Mutating a nanobody against a Pseudomonas CopG family regulator

The target was a CopG family transcriptional regulator from Pseudomonas aeruginosa: MREQTRKNLDLRLSLIDDAEDEMAVRFSRTALRGYIDALYDEERLSPAEVDRERDEAERRGNARLAFLAATVD

The starting binder was a 117-residue nanobody: QVQLVESGGGLVQSGDSLRLSCTASGRTISDLNMGWYRQAPGKRRELVADISRRGSTRYADSVKGRFTISRDNTKDTVYLQMNSLKPEDTAVYYCNAYEDDTTENYWGKGTQVTVSS

The site was a highly charged helical surface. The binder's CDR2 faced the target's Asp51, Asp55, Glu56 and Arg59, while CDR3 ran across the target's Glu58, Asn62 and Leu65 and reached Glu22, Arg26, Arg29 and Arg33. Framework side chains rested on the target's Ala66 and Phe67. Numbering is sequential along each chain and follows no antibody scheme. All structures and binding effects here were computed, and none was tested experimentally.

Each step mutated the parent sequence, meaning the best design up to that point. Mutated residues always belong to the binder.

The first step put phenylalanine in place of both Tyr98 and Asp100, valine in place of Thr102 and isoleucine in place of Thr103. This variant was dropped, being predicted to bind far worse. Tyr98 had lain against the target's Glu58 and Asn62, and Thr103 against Glu22, Arg26 and Leu65. The variant could not be placed reliably, perhaps because CDR3 had become too greasy for so polar a surface.

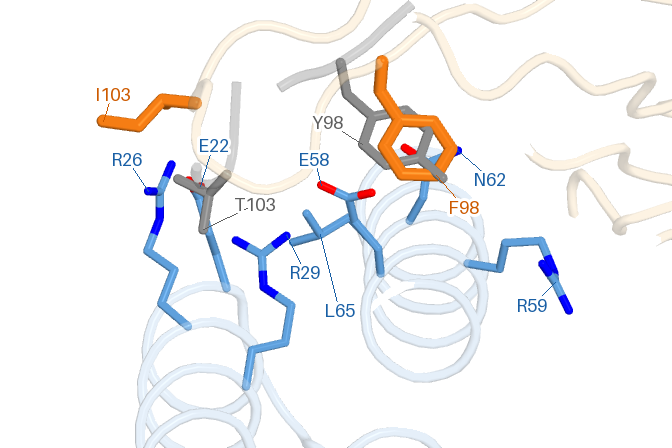
Isoleucine in place of Thr103 and phenylalanine in place of Tyr98, with old side chains gray, new ones orange, and target residues including Arg26, Glu58 and Leu65 blue. Here and below, any dashes link polar atoms that lie close in one sampled model; the description keeps to bonds found in a majority of the models.

With glutamine in place of Asp50, tyrosine in place of Arg54, histidine in place of Asn96 and lysine in place of Asp101, the target was expected to be held far more weakly. Asp50, Arg54 and Asp101 had formed salt bridges with the target's Arg59, Asp51 and Arg33, respectively. Removing or reversing those charges plausibly explained why no convincing complex emerged.

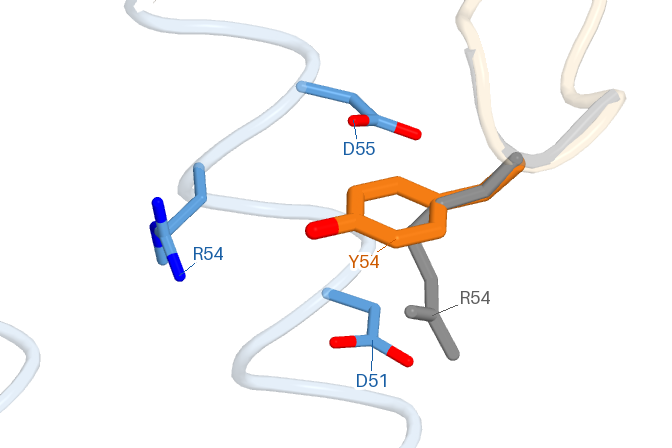
Tyrosine in place of Arg54, overlaid on the parent pose, with target Asp51, Arg54 and Asp55.

Next came lysine in place of Arg58, arginine in place of Asp100, valine in place of Thr103 and glutamine in place of Asn105. My read of the prediction was a gain in affinity, and this became the parent sequence. Lys58 kept the salt bridge to the target's Glu56 without the close approach to its Arg60. Arg100 removed an acid from beside the target's Glu58 but brought a positive charge near its Arg33. Val103 packed as threonine had, while the longer Gln105 added a hydrogen bond to the backbone of the target's Asn62 and touched its Leu65. The binder's Asn33 and Arg53 also engaged Glu58 as its Asp101 let go. No single mutation could be credited.

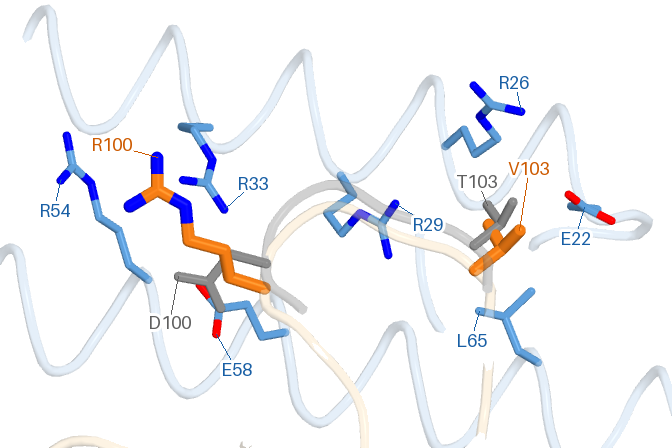
Valine in place of Thr103 and arginine in place of Asp100, with target Arg26, Arg33, Glu58 and Leu65.

Applied to that parent, alanine in place of Arg100 strongly favored predicted binding and was carried forward. Alanine still packed against the target's Glu58, but put no charge beside its Arg33. Relief of that repulsion was the likely benefit, since a methyl group sufficed to keep the contact.

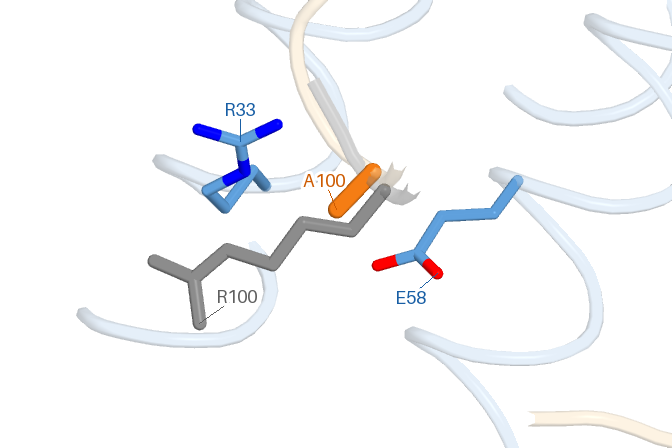
Alanine in place of Arg100, with target Arg33 and Glu58.

Relative to the new parent sequence, serine in place of Asn33 made the modeled interaction much weaker. Asparagine had hydrogen-bonded to the target's Glu58, which serine, apparently too short, only grazed. The disturbance spread into CDR2, where Ser56 lost hydrogen bonds and Lys58 its salt bridge.

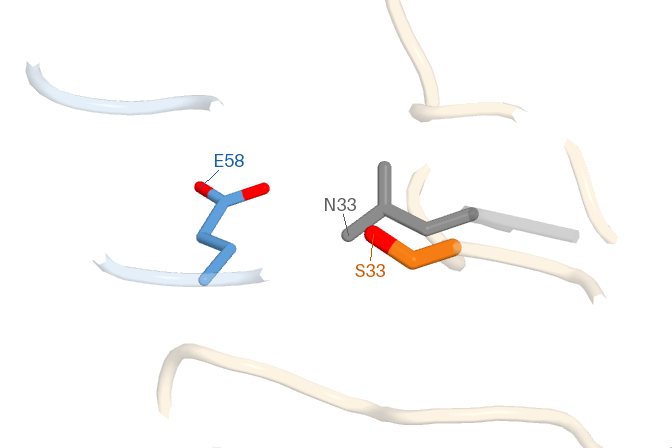
Serine in place of Asn33, with target Glu58.

When the binder took on glutamate in place of Asp50, asparagine in place of Arg54, tryptophan in place of Lys58 and glycine in place of Ala100, the computed result was a large loss of binding. The salt bridges from all three CDR2 positions vanished. Tryptophan still leaned on the target's Arg59, but Glu50 merely brushed its Asn62, and Asn54 and Gly100 made no lasting contact.

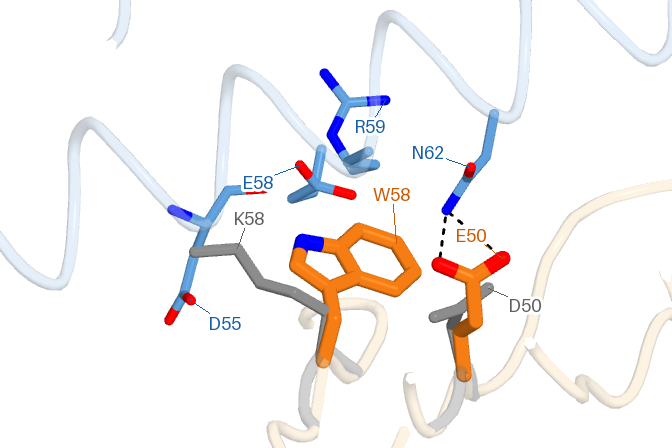
Tryptophan in place of Lys58 and glutamate in place of Asp50, with the parent overlaid on the new pose, near target Arg59 and Asn62.

The variant with histidine in place of Arg53 was predicted to bind worse and was dropped. Arginine had formed a salt bridge with the target's Glu58. Histidine, shorter and mostly neutral, hardly reached that acid, which probably accounted for the loss even though the binder's Arg54 now paired with it.

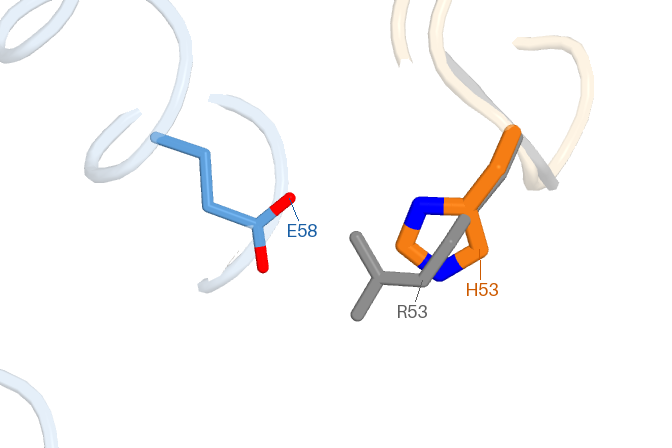
Histidine in place of Arg53, with target Glu58.

With serine in place of Asn33, phenylalanine in place of Arg54, glutamine in place of Asn96 and leucine in place of Asp101, the expected hold on the target was far weaker. The original residues had made polar contacts with the target's Glu58, Asp51, Asp55, Asn62 and Arg33. No dependable pose remained, and Ser33 had already been costly alone.

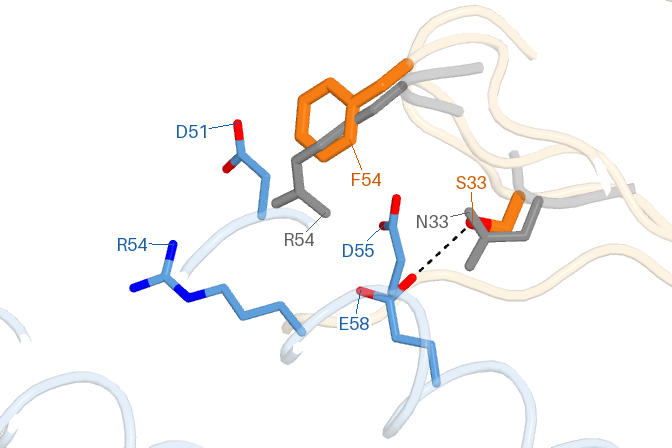
Phenylalanine in place of Arg54 and serine in place of Asn33, with target Asp51, Asp55 and Glu58.

The following step put aspartate in place of both Asn33 and Val103, threonine in place of Asp50 and phenylalanine in place of Tyr98. I read the prediction as a large loss in affinity. The binder's placement became uncertain, but in the parent geometry the new acids would have faced the target's Glu58 and Glu22, and its Arg59 would have lost a counter-charge.

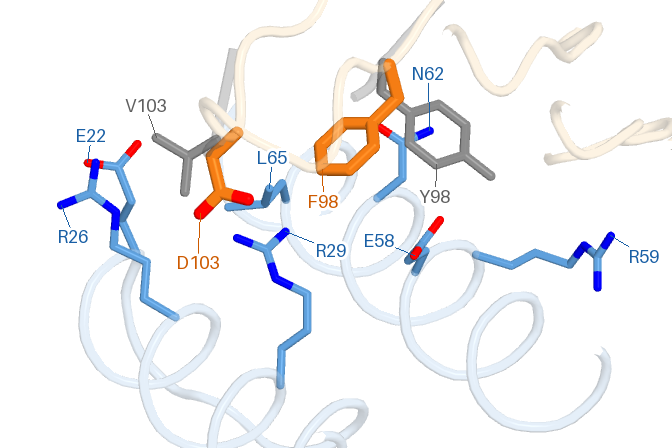
Aspartate in place of Val103 and phenylalanine in place of Tyr98, overlaid on the parent pose, with target Glu22, Glu58 and Leu65.

Applied alone to the parent sequence, glutamate in place of Asp50 strongly disfavored modeled binding. Aspartate had both packed and paired with the target's Arg59. Glutamate kept the charge yet gave no trustworthy complex, suggesting that this salt bridge had no room for an extra methylene.

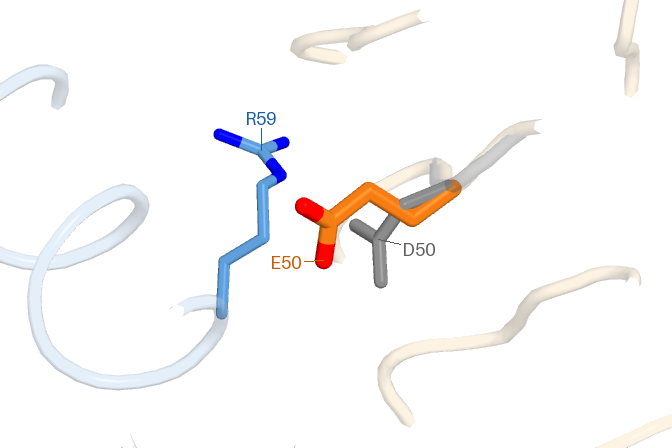
Glutamate in place of Asp50, overlaid on the parent pose, with target Arg59.

Relative to the parent, methionine in place of Tyr98, serine in place of both Ala100 and Thr102, and arginine in place of Asp101 made the predicted interaction much weaker. There was no reliable structure to inspect. I suspected both the loss of the tyrosine's packing and the charge reversal opposite the target's Arg33.

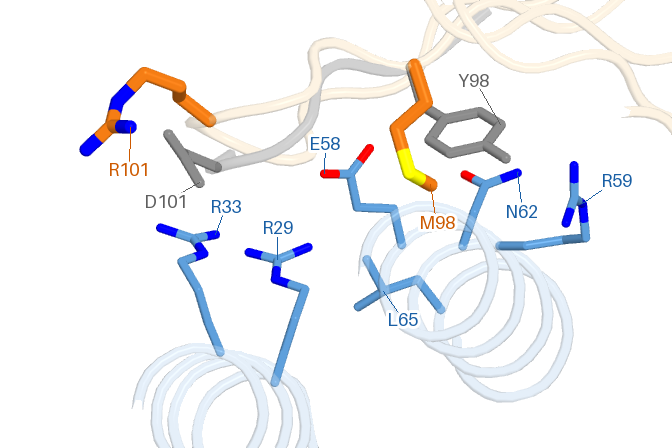
Methionine in place of Tyr98 and arginine in place of Asp101, overlaid on the parent pose, with target Arg33, Glu58 and Asn62.

Giving the binder asparagine in place of Ser52, lysine in place of both Arg54 and Asp101, and tryptophan in place of Tyr98 resulted in a large computed loss of binding. The docking was too uncertain to assign blame. Larger residues might have crowded the target's Asp55 and Asn62, and Lys101 would have confronted its Arg33.

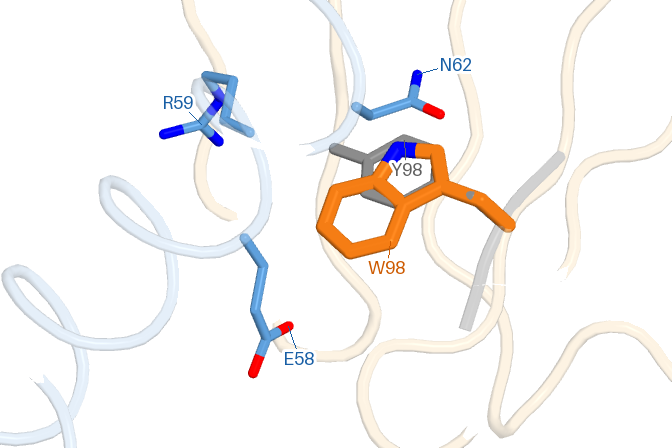
Tryptophan in place of Tyr98, overlaid on the parent pose, with target Glu58, Arg59 and Asn62.

The variant with histidine in place of Arg54, tryptophan in place of Ser56, tyrosine in place of Lys58 and glutamine in place of Asp101 was dropped, with far worse predicted binding. Ser56 had hydrogen-bonded to the target's Asp55 and Arg59, and the others had all made salt bridges. Bulky or neutral replacements presumably could not sustain that network, and no clear binding mode appeared.

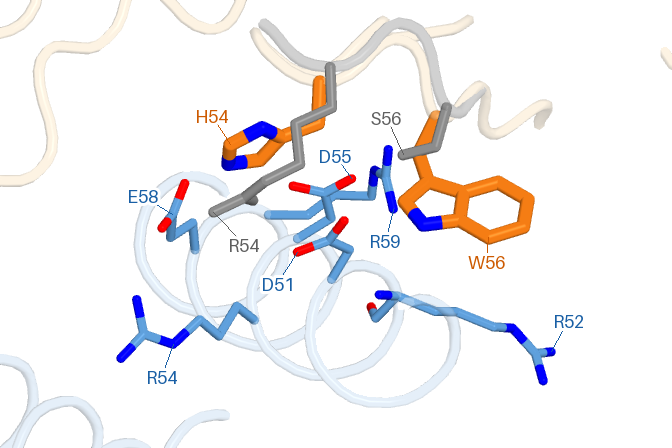
Histidine in place of Arg54 and tryptophan in place of Ser56, overlaid on the parent pose, with target Asp51, Asp55 and Arg59.

With alanine in place of Ser52, asparagine in place of both Ser56 and Asp101, and leucine in place of Val103, the target was predicted to be held much more loosely. The hydroxyls facing the target's Asp55 were gone, as was the charge paired with its Arg33. Without a credible pose, I could not separate those effects from leucine's added bulk.

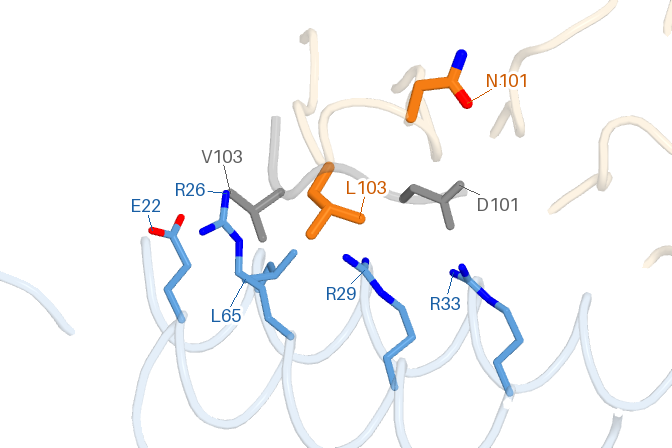
Leucine in place of Val103 and asparagine in place of Asp101, overlaid on the parent pose, with target Arg26, Arg33 and Leu65.

My read on methionine in place of Tyr98, tried alone, was a large loss in predicted affinity. The ring had spanned the target's Glu58, Arg59 and Asn62, and without it the binder found no definite position. A flexible chain seemed a poor substitute for that broad, flat surface.

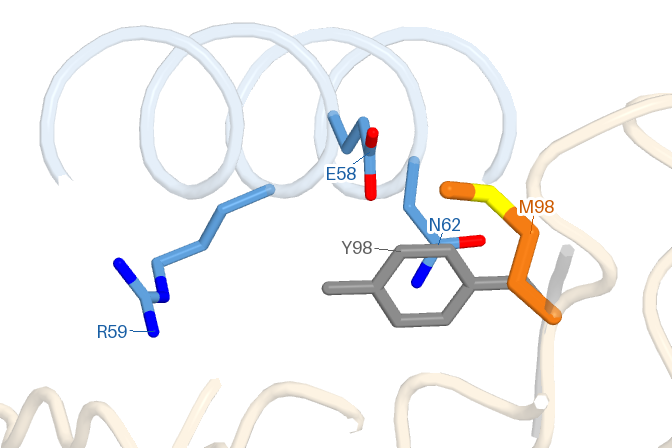
Methionine in place of Tyr98, overlaid on the parent pose, with target Glu58, Arg59 and Asn62.

Applied together, leucine in place of Lys58, aspartate in place of Ala100, glycine in place of Thr102 and aspartate in place of Glu104 strongly disfavored computed binding. The complex was poorly defined. Leucine could not pair with the target's Glu56, Asp100 returned an acid to the neighborhood of its Glu58, and glycine may have loosened the backbone that bonded to its Arg29. Glu104 had made no persistent contact.

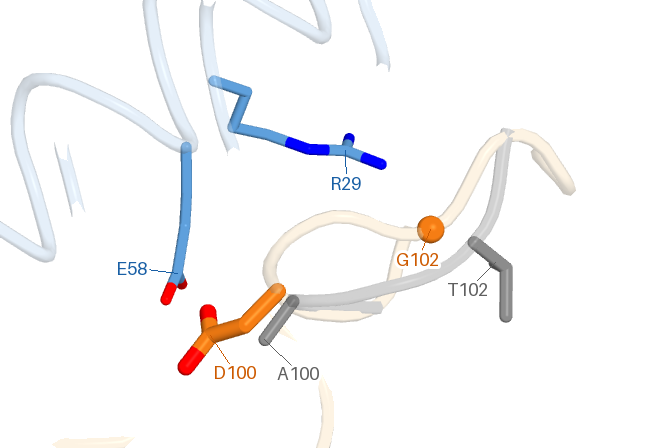
Aspartate in place of Ala100 and glycine in place of Thr102, overlaid on the parent pose, with target Arg29 and Glu58.

Relative to the parent sequence, valine in place of Tyr98 made the modeled interaction far weaker. Valine still touched the target's Asn62 but no longer its Glu58 or Arg59, and the binder's Ser52, Ser56 and Lys58 lost contacts too. That suggested the tyrosine also helped seat CDR2.

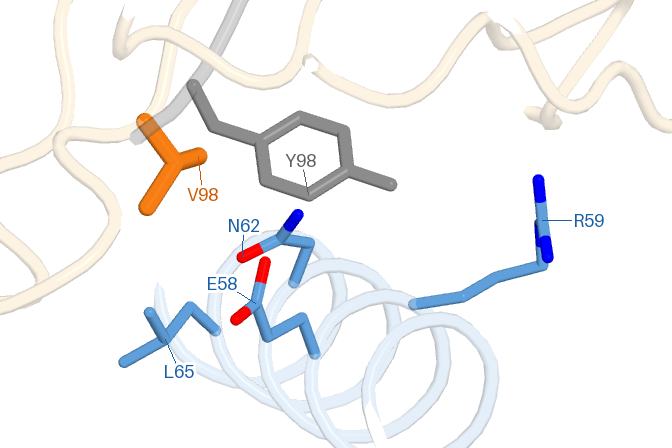
Valine in place of Tyr98, with target Glu58, Arg59, Asn62 and Leu65.

When the binder took on arginine in place of Ser52, the predicted result was a large loss of binding. Serine had sat against the target's Asp55 and hydrogen-bonded to it. Arginine offered a complementary charge, but no convincing pose followed, probably because it was too large for that close approach.

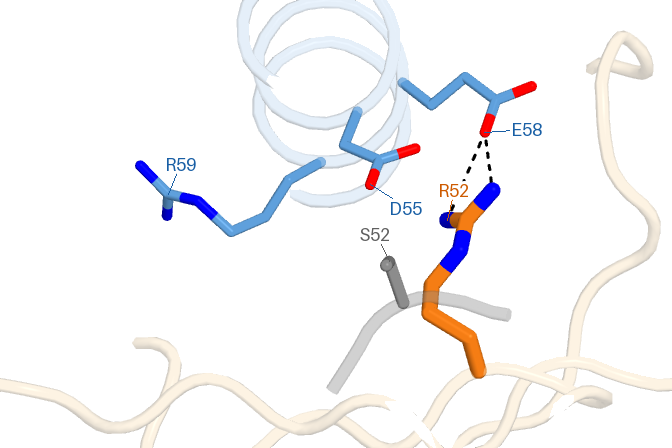
Arginine in place of Ser52, with target Asp55, Glu58 and Arg59.

The variant with lysine in place of Ala100 was predicted to bind far worse and was dropped. Alanine's contact with the target's Glu58 might have seemed to invite a positive charge, but the variant could not be positioned with confidence. As with arginine here, repulsion from the target's Arg33 was a reasonable explanation.

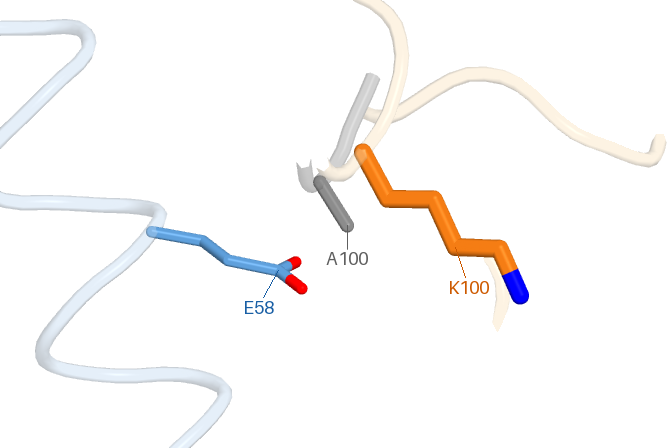
Lysine in place of Ala100, with target Glu58.

The best design came from the fourth step and was predicted to bind far better than the start. It carried lysine in place of Arg58, alanine in place of Asp100, valine in place of Thr103 and glutamine in place of Asn105: QVQLVESGGGLVQSGDSLRLSCTASGRTISDLNMGWYRQAPGKRRELVADISRRGSTKYADSVKGRFTISRDNTKDTVYLQMNSLKPEDTAVYYCNAYEADTVEQYWGKGTQVTVSS

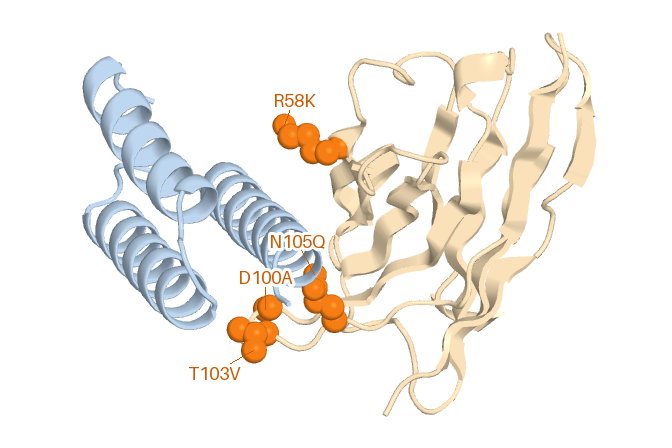
The final complex, with the target pale blue, the binder pale orange and side chains that differ from the start as orange spheres.

For this target, the predictions favored a binder closely matched in both charge and side-chain length. Single mutations pointed to Asp50 against the target's Arg59, a small Ser52 against its Asp55, Asn33 and Arg53 reaching its Glu58, and the Tyr98 ring across its Glu58, Arg59 and Asn62. Binder position 100, between opposite target charges, did best as a small, neutral alanine.

Combined mutations gave less direct support for basic residues at binder positions 54 and 58, serine at 56, an acid at 101, a compact valine at 103 and glutamine at 105. The changes to avoid, by these predictions, were a long basic side chain at 100, extra length at 50, bulk at 52, shorter side chains at 33 or 53, loss of the ring at 98, and wholesale exchange of polar contacts for hydrophobic ones.